Antibody mutations at a helical site on ribosomal protein uL29

An isoleucine flanked by glutamate and arginine side chains marks this site on the target, large ribosomal subunit protein uL29 from Metallosphaera tengchongensis. The binder is an antibody Fv, numbered sequentially along each chain. All structures and binding effects come from computation rather than measurement.

Target sequence: MKSRDHHRGRRAVSKLSKELRNKSDEELKKRLEELEADLIKNRAEARMGTLKNTSLIRNKRKEVAKILTIMGERKRSKRQST

Starting design: VH: EVQLQQSGAELVKPGASVKLSCKASGYIDKFDFIHWVKQRPGRGLEWIGRINPYLGLTKYNEKFKSKATLTVDKPSSTAYMQLSSLTSEDSAVYYCARFHQLLDFLLDYWGQGTTLTVSS VL: QAVVTQESALTTSPGETVTLTCRSSTGAVLDVYQVNWVQEKPDHLFTGLIGGTSDRRPGVPARFSGSLIGNKAALTITGAQTEDEAIYFCALYYNSQWVFGGGTKLTVL

The predicted pose of the binder on its target:
């Protein structure tokens, strides 16, 4: 049970990265805007003591980092091909 | 530690364009944004817009969309702001400031400012 | 279209506690506005002090604190020092834009 949950958790993280790589730059920009708004809300909730899931902020920061990395890779690849 | 070095004072004629620079040094990563701010005496500070130097992603104050264009030269870690169709209303001190998306939403490091004088 | 209002000037003395306020024309200043406090010293020397309403930047003296009081944001300097003489701006992060106040000139005599 725990090993399956850990394996599925790792697949979920890998699945998220794969899903983000399938999105267009425009879709990723929209997602970045959504994440910024969510992070602002979650920080306010944490400050007030009403944020129940303490990993939300960390996980959303990780998603921001992944999106920025993907978009940076695509920008470098476009310059090299042209 | 981050340092922002801005270009020197400019004296320009109405109708011209000018390109102001903001060179970042120290630790700059993909989460950094460079914000641009206008200061006129007695008018406080006005936010112009921001640019992510890593990707060139921009966002503008609607008031400045037709006035300002933000760009970046990633190899030199230099952000630029071009101001077009200059009028006396554009005479001001312009600042760049660093914002890190993952920190406490703080404009923590500021450049020294560039004085722009638009005069006939 | 928010207008952010600050006291134009305040005077205090070394060792005194002084509070600067920041008001929004749209109503109560909310924690989600991510209030910033920025210090301007002579020769256009700007430094960020407080972000996210109350989060002090590392290296900023502990005498500086940010809070929400009533419908306003507040910067409190507990035990003001002569080097705290400066102009203090607040800024609100509102609709993905920064809106600055007019600044408060703090004199320490």
């Amino acid at each position: 049970m725990k090993s399956r949950d850990h394996h599925r958790g790792r697949r979920a993280v890998s699945k998220l990265s794969k899903e983000l790589r399938n999105k267009s730059d425009e879709e990723l920009k929209k997602r970045l805007e959504e994440l910024e708004a969510d992070l602002i809300k979650n920080r306010a909730e944490a400050r007030m003591g009403t944020l129940k899931n303490t990993s939300l902020i960390r996980n959303k920061r990780k998603e921001v980092a992944k999106i920025l990395t993907i978009m940076g890779e695509r920008k470098r690849s476009k310059r090299q091909s042209t | 530690e981050v340092q922002l070095q801005q270009s020197g004072a400019e004296l320009v004629k109405p109708g011209a364009s000018v390109k102001l620079s903001c060179k970042a040094s120290g630790y700059i990563d993909k989460f950094d944004f460079i914000h641009w701010v206008k200061q006129r005496p007695g008018r406080g500070l006005e936010w112009i817009g921001r640019i992510n130097p890593y990707l060139g992603l921009t966002k503008y104050n609607e008031k400045f969309k037709s006035k300002a264009t933000l760009t970046v030269d990633k190899p030199s870690s230099t952000a630029y702001m071009q101001l077009s169709s200059l009028t006396s209303e554009d005479s001001a001190v312009y600042y760049c400031a660093r914002f890190h998306q993952l920190l406490d939403f703080l404009l923590d490091y500021w450049g020294q400012g560039t004085t722009l004088t638009v005069s006939s | 279209q928010a207008v952010v209002t600050q006291e134009s000037a305040l005077t205090t003395s070394p060792g005194e506690t002084v509070t600067l306020t920041c008001r929004s024309s749209t109503g109560a200043v909310l924690d989600v506005y991510q209030v910033n406090w920025v210090q301007e010293k002579p020769d256009h020397l700007f430094t960020g002090l407080i972000g996210g309403t109350s989060d002090r930047r590392p290296g900023v003296p502990a005498r500086f604190s940010g809070s929400l009081i009533g419908n306003k944001a507040a910067l409190t300097i507990t035990g003001a020092q002569t080097e705290d003489e400066a102009i203090y701006f607040c800024a609100l992060y509102y609709n993905s834009q920064w809106v600055f106040g007019g600044g408060t000139k703090l004199t320490v005599l």

Initially, the heavy chain covers target Val64, Ala65 and Leu68, and both chains meet target Glu36 and Ile40. Light-chain aspartates pair with target Arg47. Each trial is compared with the working design, the best so far.

Trial 1. Heavy-chain Lys30→Thr with light-chain Tyr93→Arg gives a poorer predicted binder. The lysine lay against target Ala65 and Leu68 and hydrogen-bonded to Thr69 and the Ala65 backbone, whereas the shorter threonine only grazes Leu68. Light-chain Arg93 replaces a hydrogen bond to target Glu36 with a salt bridge, which apparently does not compensate.

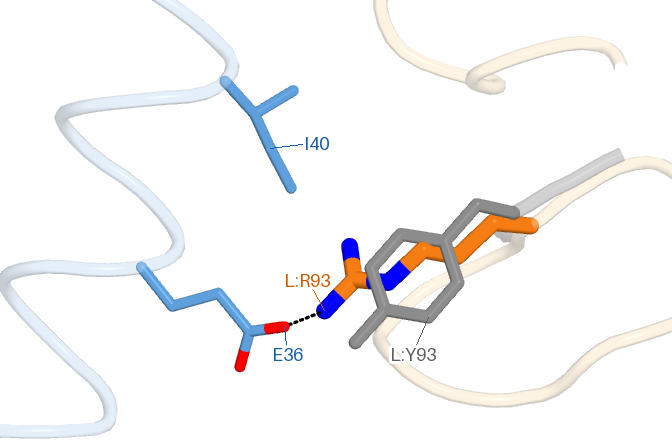
Light-chain Tyr93→Arg beside target Glu36 and Ile40, with the old side chain gray, the new one orange and target residues blue. These views use one predicted model apiece and draw its polar contacts as dashes; the description keeps to bonds found in a majority of the models.

Trial 2. With heavy-chain Lys30→Arg and light-chain Asp31→Ala, the modelled interface improves. The arginine still rests against target Leu68 but lacks the lysine's hydrogen bonds here. The alanine keeps contact with target Ala44 and gives up the Arg47 salt bridge. These contacts do not explain the gain. Both mutations enter the working design.

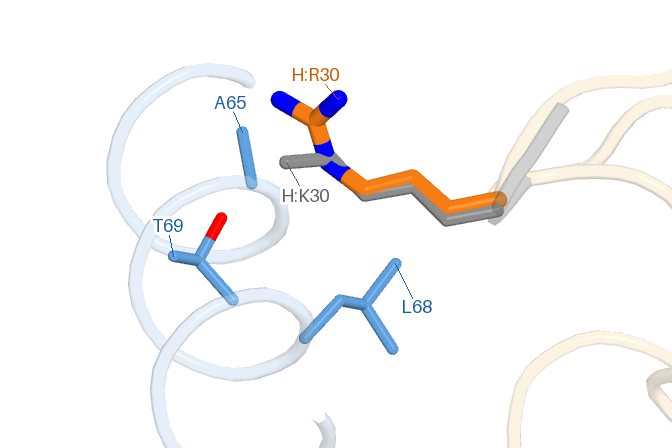
Heavy-chain Lys30→Arg with target Ala65, Leu68 and Thr69.

Trial 3. Heavy-chain Leu55→Tyr and Leu57→Arg make a far poorer predicted binder, with no reliable placement on the target. In CDR-H2, Leu55 had covered target Leu68 and Met71, and Leu57 had leaned on target Lys29. Tyrosine may crowd the hydrophobic patch, and arginine may repel the lysine.

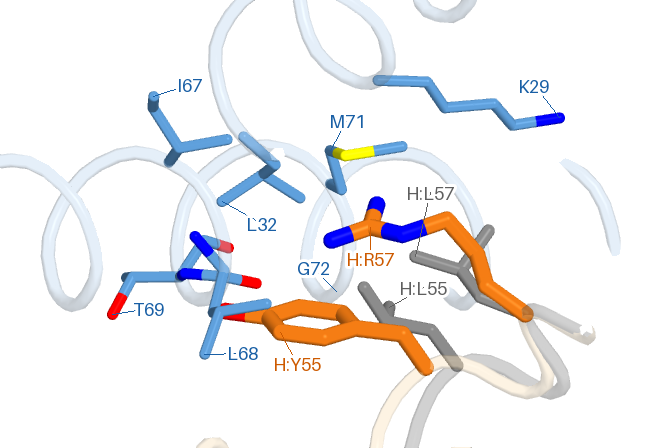
Heavy-chain Leu55→Tyr and Leu57→Arg laid onto the earlier design's pose, near target Lys29, Leu68 and Met71.

Trial 4. The modelled interface deteriorates with heavy-chain Leu57→Glu and light-chain Asp55→Ser. The glutamate adds a salt bridge to target Lys29, but the serine forfeits one to target Arg47. Heavy-chain Arg50 also loses its pairing with target Glu36. These losses may outweigh the new charge pair and the hydrogen bonds gained to target Arg43 and Arg47.

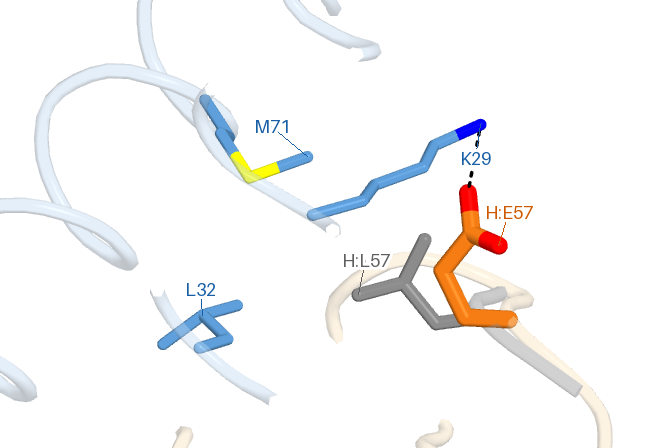
Heavy-chain Leu57→Glu with target Lys29, Leu32 and Met71.

Trial 5. Combining heavy-chain Arg30→Val with light-chain Gly52→Met yields a much poorer predicted binder, whose position is uncertain. Valine, like threonine earlier, may be too short to lie along target Leu68. The glycine's backbone had hydrogen-bonded to target Arg47, an approach that could leave little room for methionine.

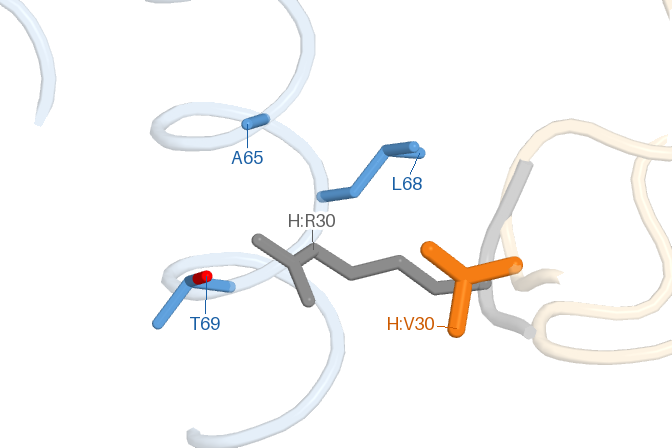
Heavy-chain Arg30→Val with target Ala65, Leu68 and Thr69.

Trial 6. Under light-chain Gln34→Arg and Asp55→Ser, the modelled interface deteriorates sharply, and no dependable arrangement emerges. The glutamine had touched target Ile40, and the aspartate had paired with target Arg47. Adding a positive charge while removing a negative one plausibly disfavors binding beside target Arg43 and Arg47.

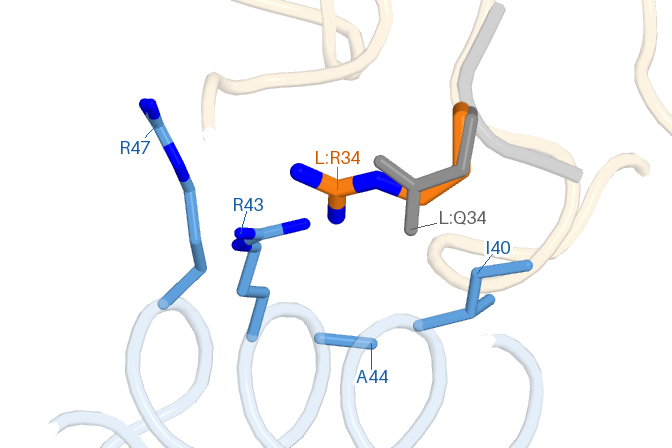
Light-chain Gln34→Arg with target Ile40, Arg43, Ala44 and Arg47.

Trial 7. Heavy-chain Leu57→Asn plus light-chain Tyr93→Arg is a far poorer predicted binder, and the complex cannot be modelled with confidence. The leucine had offered a nonpolar surface to target Lys29. The tyrosine had combined a hydrogen bond to target Glu36 with ring contact at Ile40. Both replacements are more polar and may fit these surfaces less well.

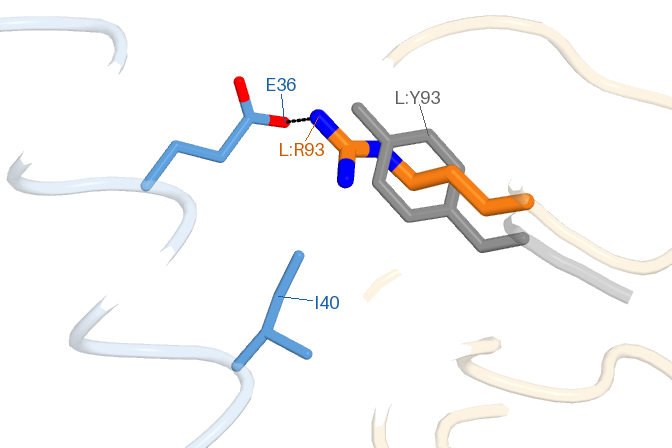
Light-chain Tyr93→Arg with target Glu36 and Ile40.

Trial 8. Heavy-chain Phe31→Tyr, Leu102→Gly and Asp104→Thr together produce a poorer predicted binder. Tyrosine preserves the ring's contacts with target Val64, Ala65 and Leu68. Glycine, however, gives up the leucine's packing against target Arg61 and Val64 and its backbone hydrogen bond to Arg61. Threonine drops a salt bridge to target Arg43. The loosened CDR-H3 is a likely contributor.

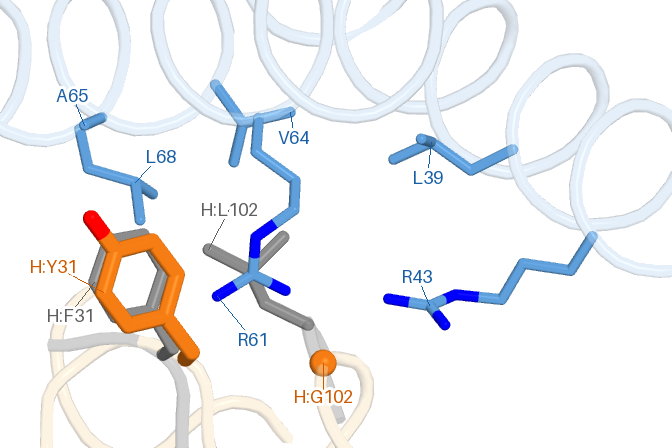
Heavy-chain Phe31→Tyr and Leu102→Gly near target Arg43, Arg61, Val64, Ala65 and Leu68.

Trial 9. When heavy-chain Phe31→Trp accompanies light-chain Tyr93→Pro, the modelled interface deteriorates severely, leaving the binder's placement unresolved. Tryptophan may be too large for the phenylalanine's seat on target Val64, Ala65 and Leu68. Proline cannot reproduce the tyrosine's hydrogen bond to target Glu36 and may distort CDR-L3.

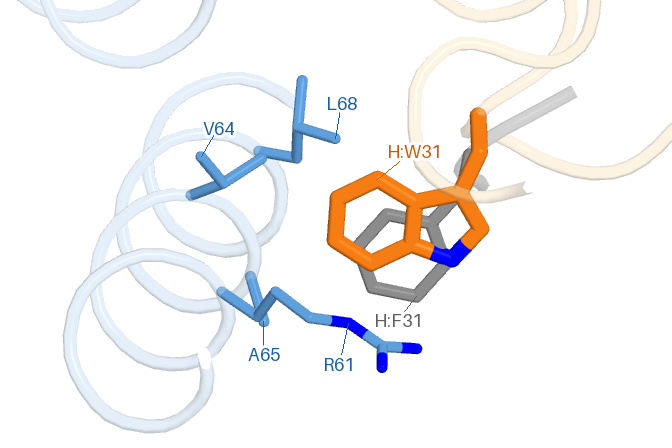
Heavy-chain Phe31→Trp with target Arg61, Val64, Ala65 and Leu68.

Trial 10. Heavy-chain Leu103→Gly with light-chain Val32→Leu gives a better predicted binder. Glycine retains the backbone hydrogen bond to target Arg43, which suggests that the side chain is dispensable. The longer light-chain leucine extends contact from target Ile40 to Lys41 and Ala44, and light-chain Ser54 gains a hydrogen bond to target Arg47. The wider coverage may help, and both mutations are kept.

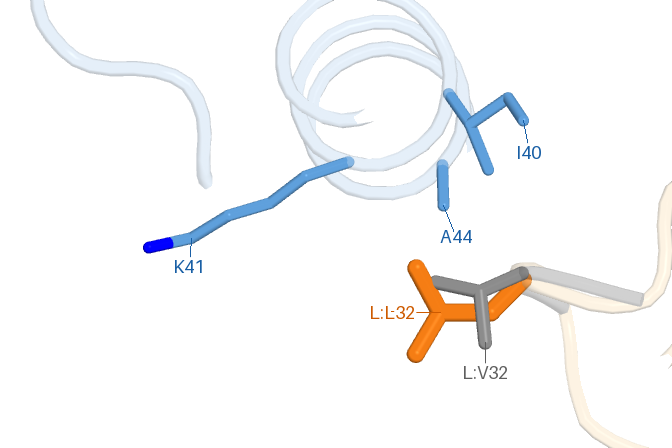
Light-chain Val32→Leu with target Ile40, Lys41 and Ala44.

Trial 11. Light-chain Leu32→Ile and Tyr93→Arg result in a much poorer predicted binder. Isoleucine, branched closer to the backbone, only brushes target Ile40, Lys41 and Ala44. The arginine again pairs with target Glu36, while light-chain Asp55 loses a salt bridge to target Arg43. Looser packing may contribute, though every variant carrying this arginine has fared worse.

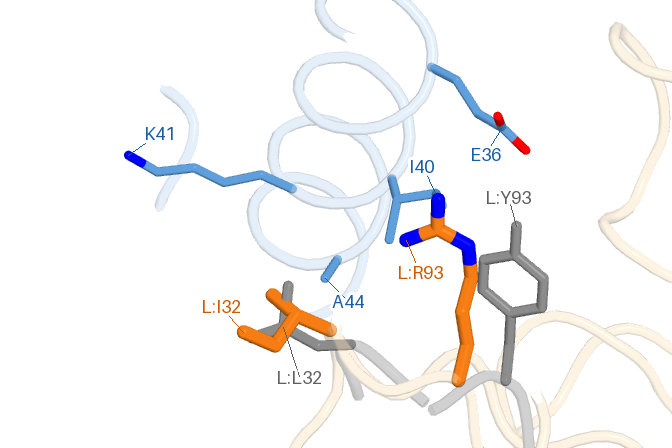
Light-chain Leu32→Ile and Tyr93→Arg with target Glu36, Ile40, Lys41 and Ala44.

Trial 12. The modelled interface deteriorates greatly after heavy-chain Gly56→Leu and light-chain Ser54→Thr. The leucine makes a new contact with target Lys75, but threonine loses the serine's hydrogen bond to target Arg47. Heavy-chain Arg30 loses a hydrogen bond to target Thr69, and light-chain Leu32 withdraws from target Ile40 and Lys41. The added bulk may shift the whole binder.

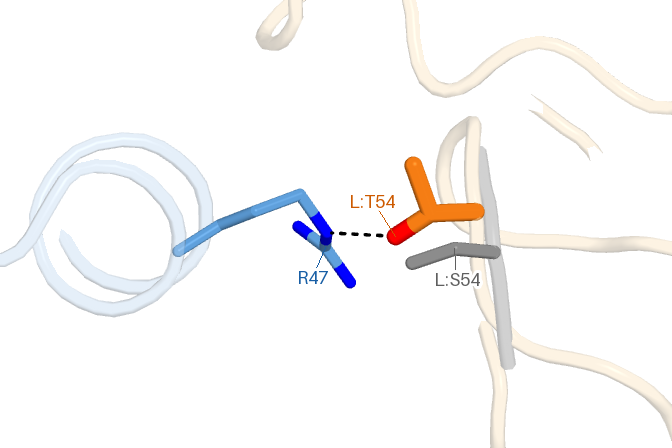
Light-chain Ser54→Thr beside target Arg47.

Trial 13. With heavy-chain Gln101→Ile and Phe105→Gln and light-chain Ser96→Lys, the modelled interface improves. The original glutamine only skimmed target Val64 and Leu68, whereas isoleucine settles against Glu36, Leu39 and Ile40. Heavy-chain Gln105 keeps target Ile40 and adds Arg43, and the lysine reaches target Ala37. Heavy-chain Phe33 and Phe99 join in at target Glu36 and Ile40, respectively, while light-chain Ala31 and Leu32 lose contacts. Closer packing around target Ile40 may explain the gain. All three mutations are carried forward.

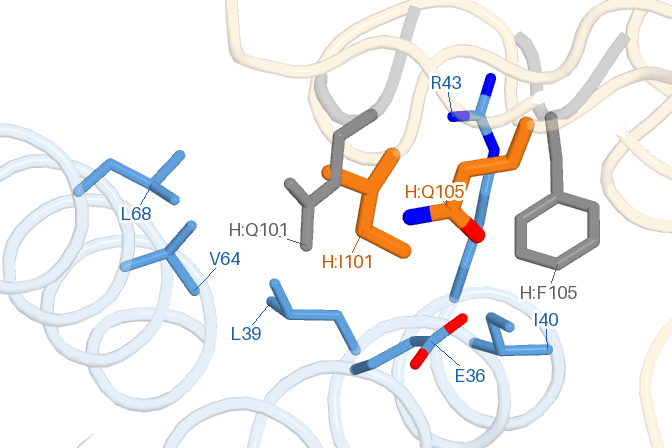
Heavy-chain Gln101→Ile and Phe105→Gln near target Glu36, Leu39, Ile40 and Arg43.

Trial 14. Heavy-chain Phe31→Tyr and Phe33→Tyr with light-chain Asp55→Asn give a far poorer predicted binder. The tyrosines lose close contact with target Ala65 and Glu36, respectively. Neutral asparagine stays against target Arg47 but cannot form the aspartate's salt bridges to Arg43 and Arg47. Heavy-chain Ile101 also leaves target Leu39 and Ile40, suggesting wider disruption.

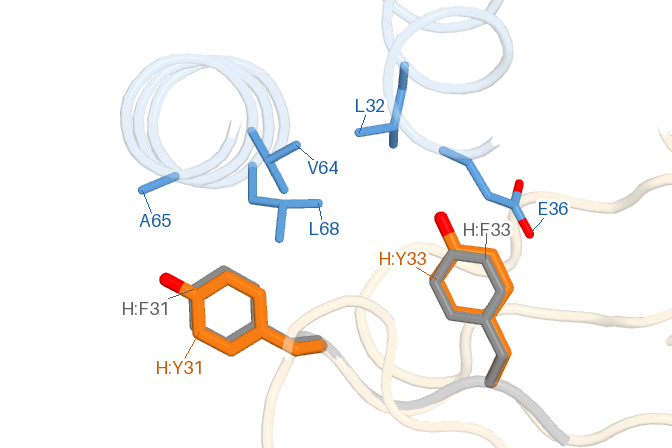
Heavy-chain Phe31→Tyr and Phe33→Tyr with target Leu32, Glu36, Val64, Ala65 and Leu68.

Trial 15. Heavy-chain Phe31→Tyr with light-chain Asp55→Asn likewise makes a far poorer predicted binder, so the previous decline does not require heavy-chain Phe33→Tyr. The tyrosine keeps target Val64, Ala65 and Leu68, while the salt bridges to target Arg43 and Arg47 again disappear. The missing charge is the likelier cause, although neither mutation is tested alone.

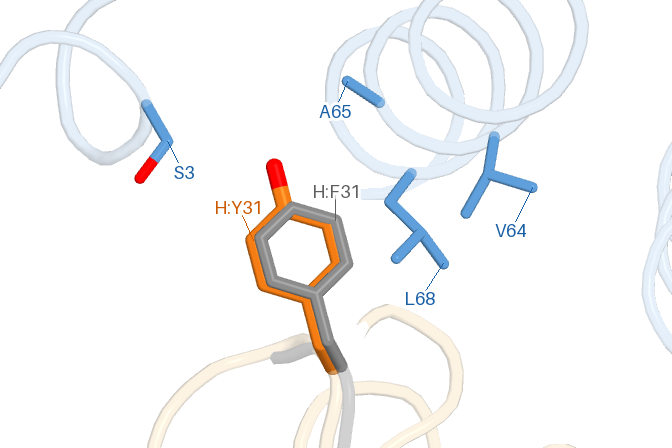
Heavy-chain Phe31→Tyr near target Val64, Ala65 and Leu68.

The best design overall comes from trial 13 and is a far better predicted binder than the start, with a confidently modelled interface. It carries heavy-chain Lys30→Arg, Gln101→Ile, Leu103→Gly and Phe105→Gln, and light-chain Asp31→Ala, Val32→Leu and Ser96→Lys.

Final design: VH: EVQLQQSGAELVKPGASVKLSCKASGYIDRFDFIHWVKQRPGRGLEWIGRINPYLGLTKYNEKFKSKATLTVDKPSSTAYMQLSSLTSEDSAVYYCARFHILGDQLLDYWGQGTTLTVSS VL: QAVVTQESALTTSPGETVTLTCRSSTGAVLALYQVNWVQEKPDHLFTGLIGGTSDRRPGVPARFSGSLIGNKAALTITGAQTEDEAIYFCALYYNKQWVFGGGTKLTVL

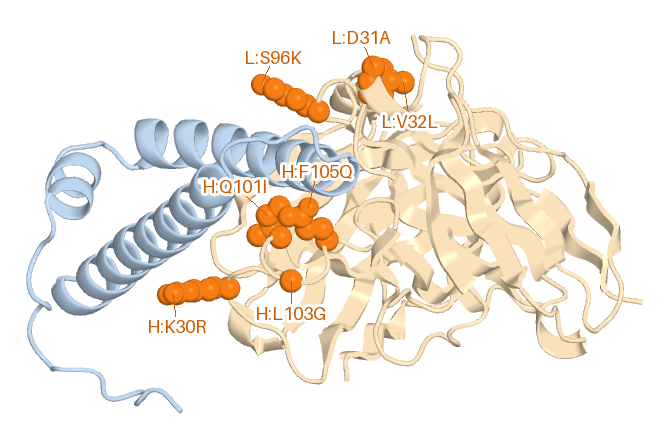
The whole final complex, with the target pale blue, the binder pale orange and side chains that differ from the start as orange spheres.

Because every trial combines mutations, single-position preferences remain inferences. The predictions favor close, largely nonpolar packing around target Ile40, supplied by heavy-chain Phe99 and Ile101 and light-chain Tyr93 and Trp98, with a glutamine from each chain alongside. At target Val64, Ala65, Leu68 and Met71, they favor heavy-chain Phe31, Tyr54 and Leu55, with a long side chain at heavy-chain position 30 reaching Thr69. Heavy-chain Leu57 supplies a nonpolar contact with target Lys29.

Charge matching appears most useful where light-chain Asp55 meets target Arg43 and Arg47 and where heavy-chain Arg50 meets target Glu36. The CDR-H3 backbone adds hydrogen bonds to target Arg43 and Arg61. The predictions argue against neutralizing light-chain Asp55, replacing light-chain Tyr93, shortening heavy-chain residue 30, enlarging heavy-chain Phe31 or the CDR-H2 and CDR-L2 glycines, and placing arginine opposite the target's basic residues.